# Fitting a three-helix minibinder to a UPF0758 protein

A methionine on one of the target's helices sits at the heart of this site, touched by all three helices of the starting 80-residue binder. Around it lies a nonpolar patch bordered by glutamates and arginines. The target is a UPF0758 domain-containing protein from Micrococcaceae, possibly just one domain of it.

Target sequence: MREHTSIAQMSIGDRPRERLLSVGIRRLRDVEVLAVIIGSGIRSCSSVELAARILHRTSGAAGLAEASLEQLLEVDGVGPALAMRIVAGSELSRRAARRAKG

Starting binder: MERELRRLFQQMIDLWREAYRLRRRGDTREIRRRIREIWREASRIAERALRVAELMDPRVVGRIFEEFIARVEELERENA

Modelled complex:
């Protein structure tokens, strides 16, 4: 009797965390960087798919930096924890940019 | 400041818990409106929390933030 193998268990060769470790963060595309921040996906979509959803709604990384917690919560698949991680990360980036100008 | 940051995070958790309670009652226009109002209030509290955190030792902030996130994740699991 042959056992069914779920396609959801198959590895995709484009895994952002693995790519980060091998080539470094500067080689990652915006969607891959966000996917690393997301970590694990949700039951219905991968972290890369969720990252793409978010970037689509914010019209790219620049829009993401300006996104409010409320706006992020409106994206399907984004709960309060993920939304807070994104907001905190964007704030840290904003502070770093301010300090780099000095 | 550590107590203030934890207090603000707790307020956000309480607000999101209320939003989940509302969602369980139904999916009407009025319920969706109430949930968005809760999200807006949580967003304002988050902005205040970030300003408080800016005045604190980043390592302490990081520890408090991860504790907060773990609590939010637990809330999400309870309401999945």
């Amino acid at each position: 009797m042959r056992e069914h193998t779920s396609i959801a268990q198959m590895s995709i060769g484009d895994r952002p965390r693995e790519r980060l470790l091998s080539v470094g963060i500067r080689r990652l595309r915006d969607v891959e960087v966000l996917a690393v921040i997301i970590g694990s996906g949700i039951r219905s979509c991968s972290s890369v798919e969720l990252a793409a959803r978010i970037l689509h709604r914010t019209s790219g990384a620049a829009g993401l930096a300006e996104a409010s917690l409320e706006q992020l919560l409106e994206v399907d698949g984004v709960g309060p924890a993920l939304a807070m991680r994104i907001v905190a990360g964007s704030e840290l980036s904003r502070r770093a940019a301010r300090r780099a100008k000095g | 400041m550590e107590r203030e940051l934890r207090r603000l995070f707790q307020q956000m958790i309480d607000l999101w818990r209320e939003a989940y309670r509302l969602r369980r009652r139904g999916d009407t226009r009025e319920i969706r409106r109430r949930i968005r109002e809760i999200w807006r209030e949580a967003s304002r509290i988050a902005e205040r929390a970030l300003r408080v955190a800016e005045l604190m030792d980043p390592r302490v902030v990081g520890r408090i933030f991860e504790e907060f996130i773990a609590r939010v994740e637990e809330l999400e699991r309870e309401n999945a």

Every structure here is predicted, and every verdict on binding is computed from those structures, not measured. Each round makes substitutions in the baseline, the best binder so far.

## Round 1: A42Q+E76Q

Binder Ala42, on helix 2, grazes target Leu69. Binder Glu76, on helix 3, rests against target Pro80 and hydrogen-bonds to the backbone of neighbouring Ala81. The pair underperforms badly in silico, with no reliable docking. Glu76 may cap the start of that target helix, a job that suits a negative charge.

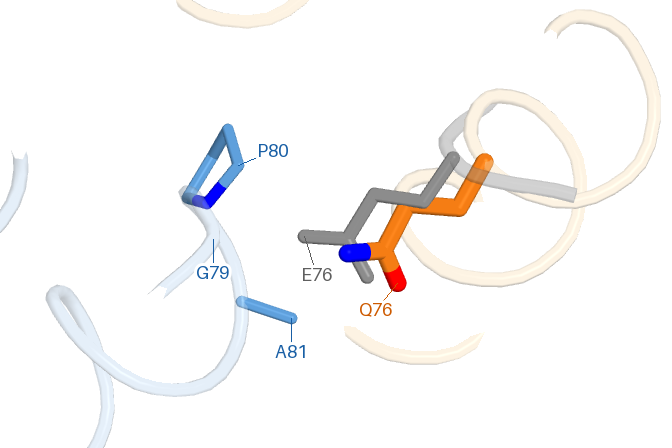
E76Q overlaid on the earlier pose, with the old side chain gray, the new one orange, and target Gly79, Pro80 and Ala81 blue. Throughout, dashed lines are the polar contacts of just the one model drawn; the description keeps to bonds found in a majority of the models.

## Round 2: I69V+E76L

Binder Ile69, on helix 3, lies against target Ala81 and Arg85, and changes alongside Glu76, the partner of target Pro80 and Ala81. This is expected to hurt severely. No trustworthy pose emerges, possibly because leucine cannot make the glutamate's hydrogen bond.

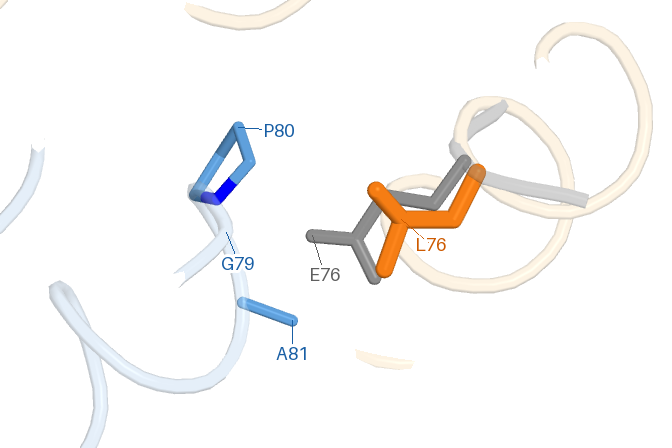
E76L overlaid on the earlier pose, beside target Pro80 and Ala81.

## Round 3: R40I+A53K+V72A

In the binder, Arg40 forms a salt bridge with target Glu70, Ala53 brushes target Arg95, and Val72 covers target Pro80 and Ala81. In silico, the trio greatly underperforms. Its placement is uncertain, though losing both a charge pair and nonpolar cover could explain the result.

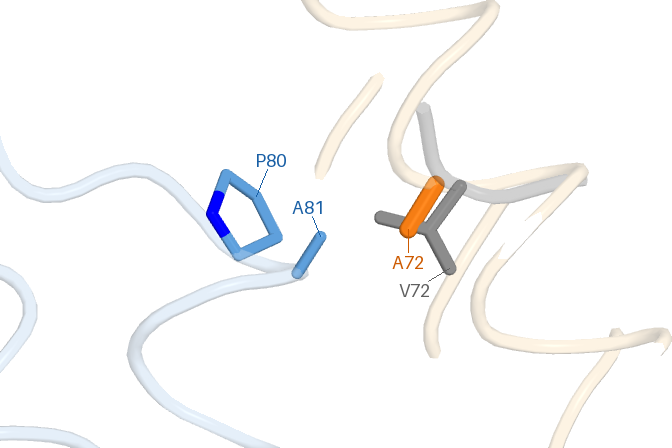
V72A beside target Pro80 and Ala81.

## Round 4: W16Y+V72Y+E76V

Binder Trp16, on helix 1, touches target Leu69, Pro80 and Met84, while binder Val72 and Glu76 meet target Pro80 and Ala81. These substitutions are expected to hurt greatly, and no clear binding mode appears. Crowding around the proline or a missing hydrogen bond may be responsible.

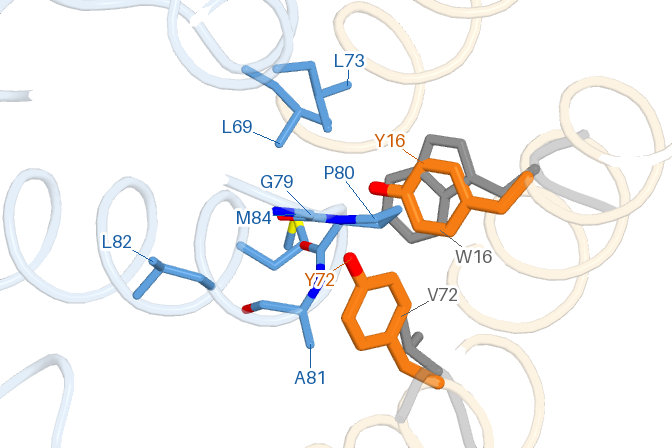
W16Y+V72Y overlaid on the earlier pose, near target Leu69, Pro80, Ala81 and Met84.

## Round 5: W16F+F65W

Two binder aromatics flank target Met84: Trp16 also reaches target Leu69 and Pro80, and Phe65, on helix 3, reaches target Ala88. Exchanging them outperforms the baseline in silico, and both substitutions carry forward.

Binder Phe16 releases the methionine, while Trp65 keeps the old ring's contacts and adds target Arg85. Binder Ser43 gains a hydrogen bond to the target's Leu69 backbone, and binder Glu54 a salt bridge to target Arg95. The larger ring may fit better on helix 3, though neither substitution is tested alone.

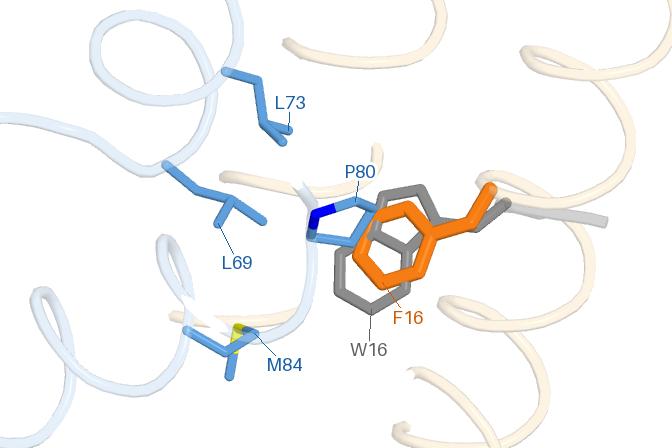
W16F among target Leu69, Leu73, Pro80 and Met84.

## Round 6: W39Y+S43D+L50F

Along binder helix 2, Trp39 touches target Glu70 and Leu73, Ser43 bonds to target Leu69, and Leu50 meets target Glu91 and Arg95. The variant roughly ties in silico, so the baseline stays. Those contacts persist and binder Phe50 adds target Val87 and Ala88, so extra contact need not bring a predicted gain.

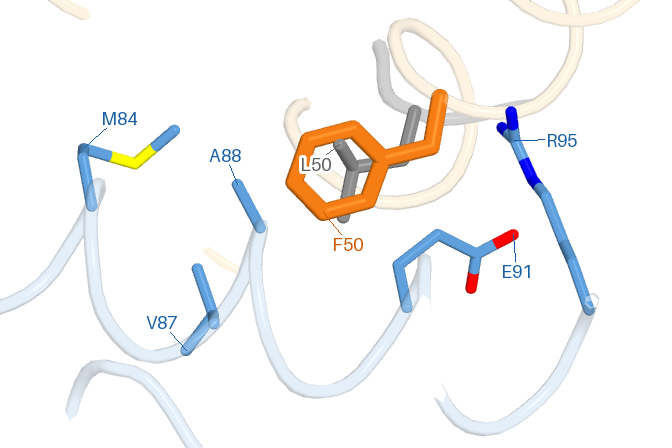
L50F near target Val87, Ala88, Glu91 and Arg95.

## Round 7: W39Y+A46F+I69M

Binder Trp39 lies against target Glu70 and Leu73, and binder Ala46 against target Met84. Binder Ile69 now only skims target Ala81, Met84 and Arg85. The combination is expected to help and becomes the baseline.

Binder Phe46 spans target Leu69, Met84 and Val87, Met69 settles onto the residues that isoleucine skimmed, and Tyr39 keeps the tryptophan's partners. A ring and a longer, flexible chain plausibly fill the nonpolar centre better, but the credit belongs to the set.

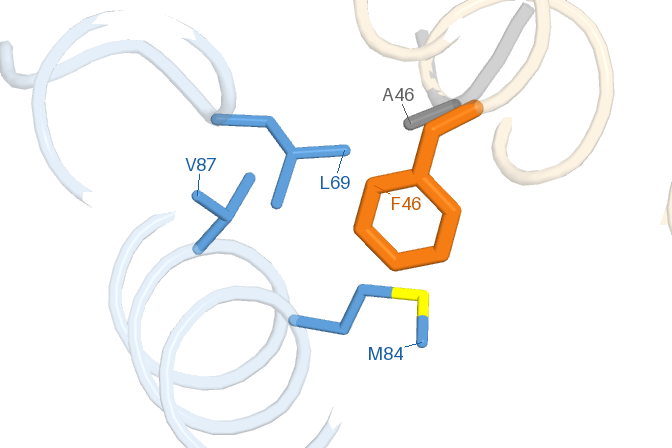
A46F facing target Leu69, Met84 and Val87.

## Round 8: M69L+E76D

Binder Met69 covers target Ala81, Met84 and Arg85, and binder Glu76 meets target Pro80 and Ala81. Shortening both underperforms in silico. The leucine misses target Met84, and the aspartate keeps the hydrogen bond but leaves target Pro80, suggesting that reach matters.

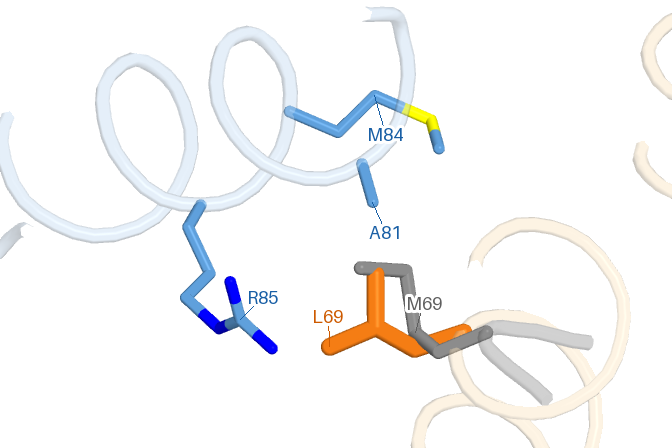
M69L beside target Ala81, Met84 and Arg85.

## Round 9: F9Y+R36P

Binder Phe9, on helix 1, has no lasting target contact, and binder Arg36, on helix 2, leans on target Glu74. The variant outperforms in silico, and both substitutions are kept. Tyr9 still has no steady partner and Pro36 merely grazes target Glu70, so the contacts do not explain the gain.

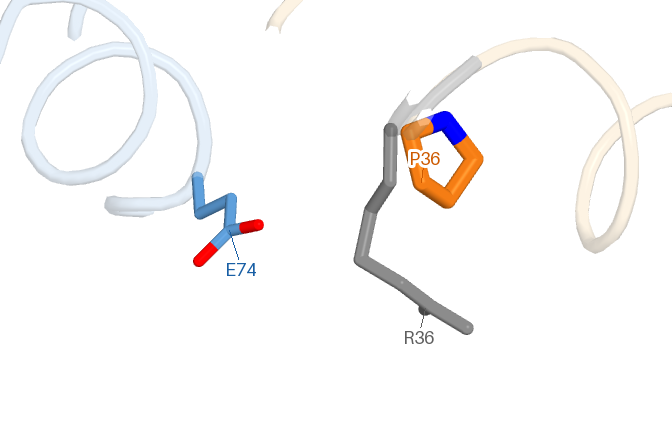
R36P with target Glu74.

## Round 10: F16I+A42P

Binder Phe16 now sits on target Pro80 and Met84, while binder Ala42 brushes target Leu69. Replacing them is expected to hurt a great deal. Ile16 misses the methionine, and binder Arg40 loses its salt bridge to target Glu70. Proline in the middle of helix 2 may also distort it.

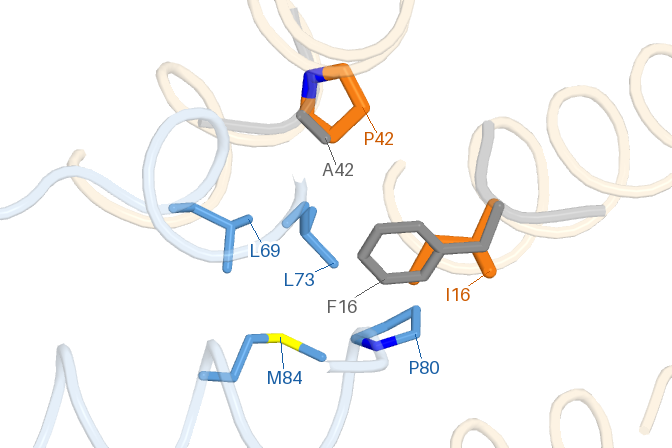
F16I+A42P near target Leu69, Leu73, Pro80 and Met84.

## Round 11: P36R+R40N+A42F

Target Glu70 is grazed by binder Pro36 and paired with binder Arg40, while binder Ala42 skims target Leu69. This set underperforms heavily in silico and cannot be placed reliably. Asparagine cannot keep the salt bridge, and phenylalanine may be too bulky at position 42.

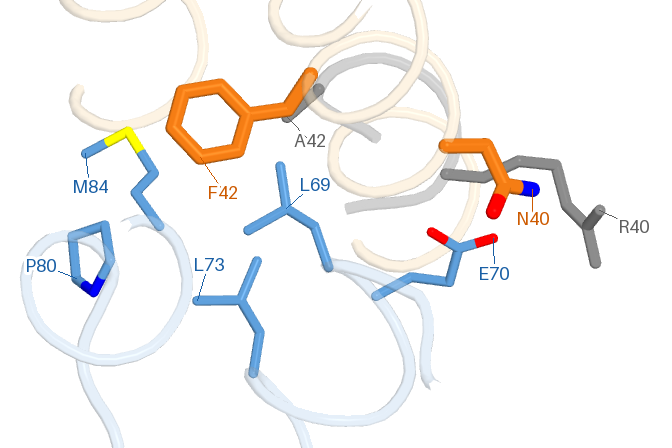
A42F+R40N near target Leu69, Glu70 and Leu73.

## Round 12: Y39W+M69Y

Binder Tyr39 contacts target Glu70 and Leu73, and binder Met69 contacts target Ala81 and Arg85. Enlarging both is expected to hurt. Trp39 keeps the same partners, and Tyr69 hydrogen-bonds to target Arg85, but binder Glu73 loses its salt bridge to that arginine, perhaps a poor trade.

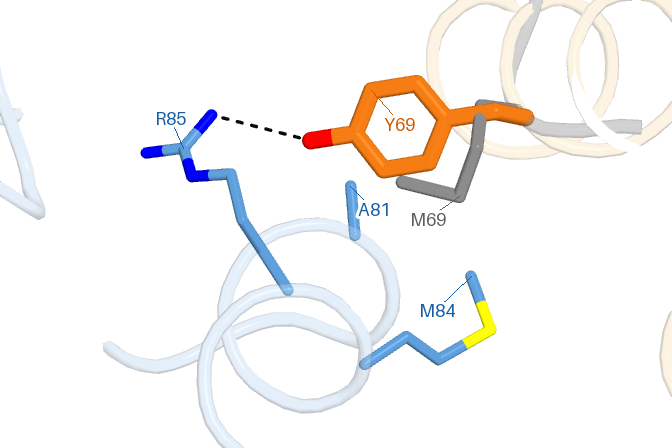
M69Y beside target Ala81, Met84 and Arg85.

## Round 13: A42I+F46R+E54D

Binder Ala42 brushes target Leu69, binder Phe46 covers target Leu69, Met84 and Val87, and binder Glu54 pairs with target Arg95, Arg98 and Arg99. The variant underperforms by a wide margin in silico. Arg46 touches the same nonpolar patch, probably at the cost of burying a charge. The shorter Asp54 reaches only target Arg95.

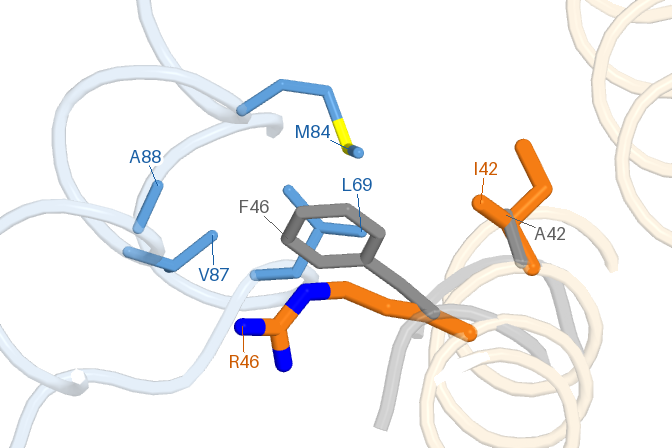
F46R+A42I near target Leu69, Met84 and Val87.

## Round 14: F16H+E76F

Binder Phe16 and Glu76 share target Pro80, also reaching target Met84 and Ala81 respectively. The substitutions are expected to hurt sharply, leaving no dependable pose. They likely put a polar ring on a nonpolar surface while removing a hydrogen-bond acceptor.

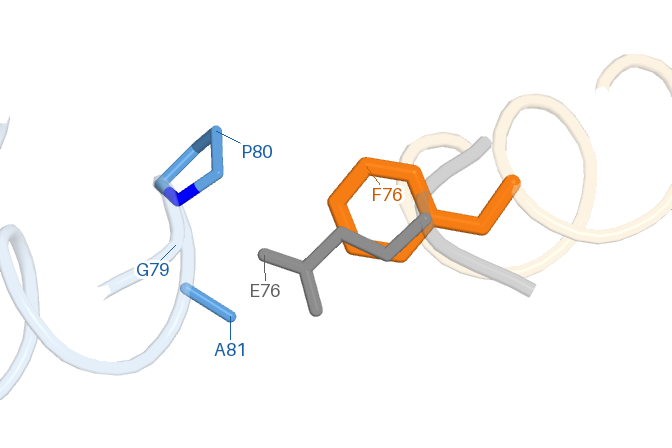
E76F overlaid on the earlier pose, beside target Pro80 and Ala81.

## Round 15: E54G+E76D

Binder Glu54 engages the target's arginine cluster, close to the like charge of target Glu91, while binder Glu76 meets target Pro80 and Ala81. In silico, this pair underperforms. Gly54 has no steady contact, and Asp76 again keeps only the hydrogen bond. The lost interactions seem to outweigh any relief from repulsion.

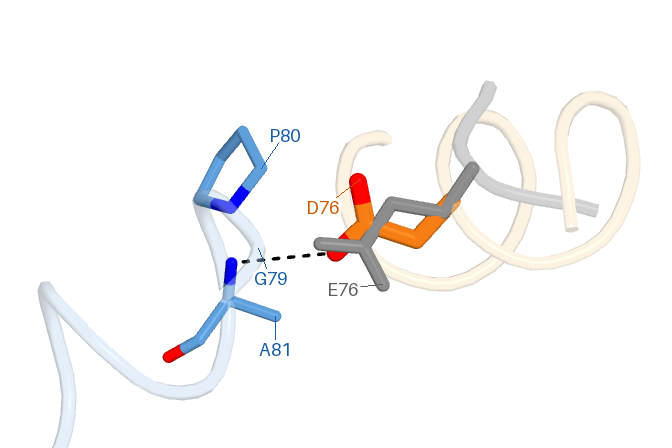
E76D beside target Gly79, Pro80 and Ala81.

## Round 16: F16K+L50M+E73F

In the binder, Phe16 covers target Pro80 and Met84, Leu50 meets target Glu91 and Arg95, and Glu73 pairs with target Arg85. Changing all three is expected to hurt severely. No convincing complex forms, plausibly because a charge enters the nonpolar centre and a salt bridge disappears.

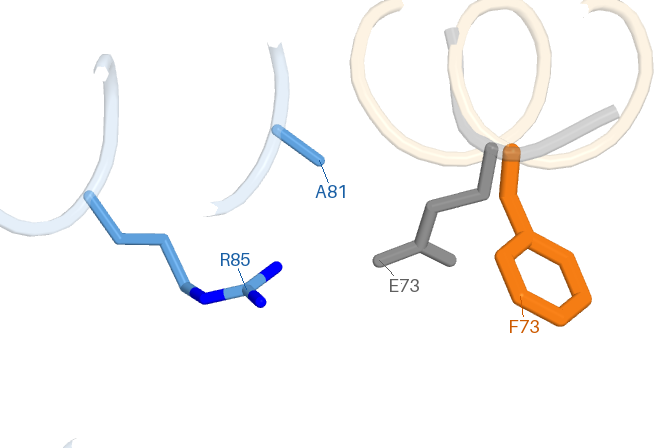
E73F overlaid on the earlier pose, near target Ala81 and Arg85.

## Round 17: S43D+E76K

Binder Ser43 now rests against target Glu70, and binder Glu76 against target Pro80 and Ala81. The design underperforms drastically in silico. Asp43 bonds to the target's Leu69 backbone but sits near negative Glu70, and Lys76 loses both of the glutamate's partners. Since S43D was part of round 6's tie, the charge reversal is the likelier cause.

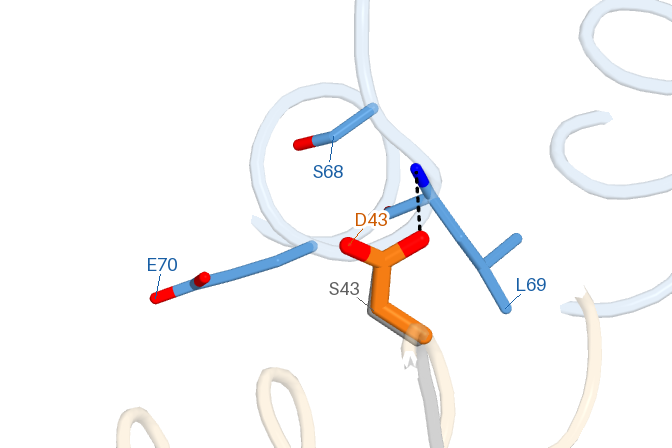
S43D beside target Ser68, Leu69 and Glu70.

## Round 18: R40K+L50W

Binder Arg40 pairs with target Glu70, while binder Leu50 touches target Glu91 and hydrogen-bonds through its backbone to target Arg95. These substitutions are expected to hurt. Lys40 hardly reaches the glutamate, so charge alone may not suffice, and Trp50 exchanges the leucine's partners for target Ala88.

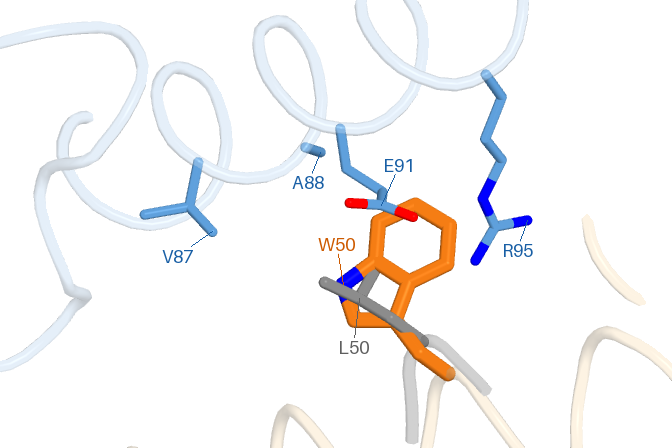
L50W near target Val87, Ala88, Glu91 and Arg95.

## Round 19: S43R+E47I

On binder helix 2, Ser43 touches target Glu70 and Glu47 skims target Val87. The variant underperforms the baseline in silico. Arg43 lies against target Ser68 and Leu69, Ile47 has no steady partner, and binder Leu50 loses its contacts, hinting that the helix shifts.

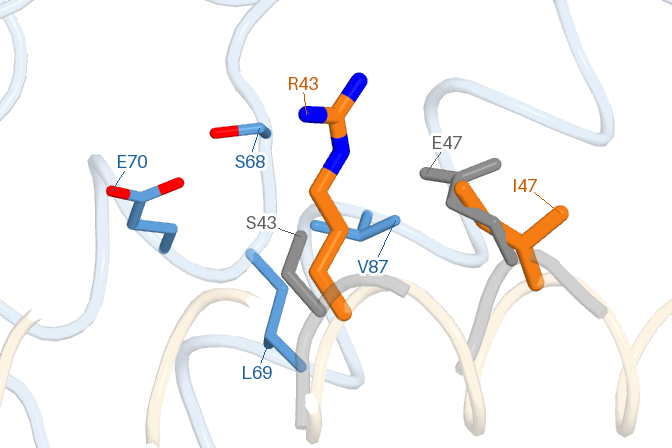
S43R+E47I near target Ser68, Leu69, Glu70 and Val87.

## The resulting design: F9Y+W16F+R36P+W39Y+A46F+F65W+I69M

The best design is the baseline from round 9. It far outperforms the starting binder in silico, and its interface is predicted with confidence.

Final binder: MERELRRLYQQMIDLFREAYRLRRRGDTREIRRRIPEIYREASRIFERALRVAELMDPRVVGRIWEEFMARVEELERENA

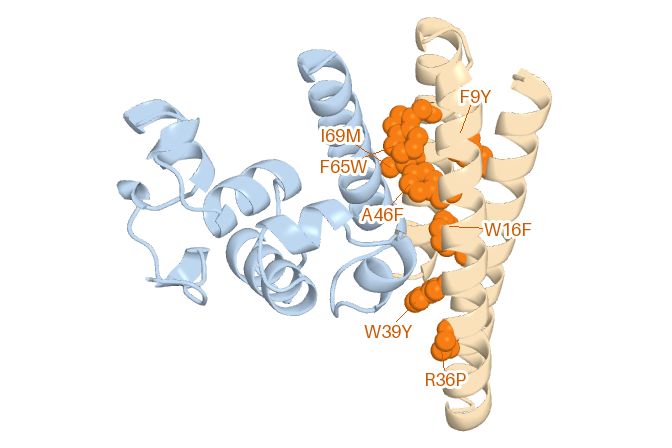
The final complex, with the target pale blue, the binder pale orange, and side chains that differ from the start as orange spheres.

## What this target wants

The predictions favor nonpolar cover over target Pro80, Ala81, Met84 and Val87. The binder supplies it with aromatics at positions 16, 46, 65 and 68, a flexible Met69 and a compact Val72. Nearby, either tyrosine or tryptophan at binder position 39 covers target Leu73.

Around the rim, they favor long side chains with complementary charge: binder Arg40 for target Glu70, binder Glu73 for target Arg85, and binder Glu54 for target Arg95, Arg98 and Arg99, with binder Leu50 alongside. Binder Glu76 suits the target's Ala81 backbone, and every variant replacing it underperforms.

Because substitutions always come in groups, single-position lessons remain inferences. Still, the predictions argue against charged or strongly polar residues at binder positions 16 and 46, proline or added bulk at 42, and shortening the charged side chains at the rim.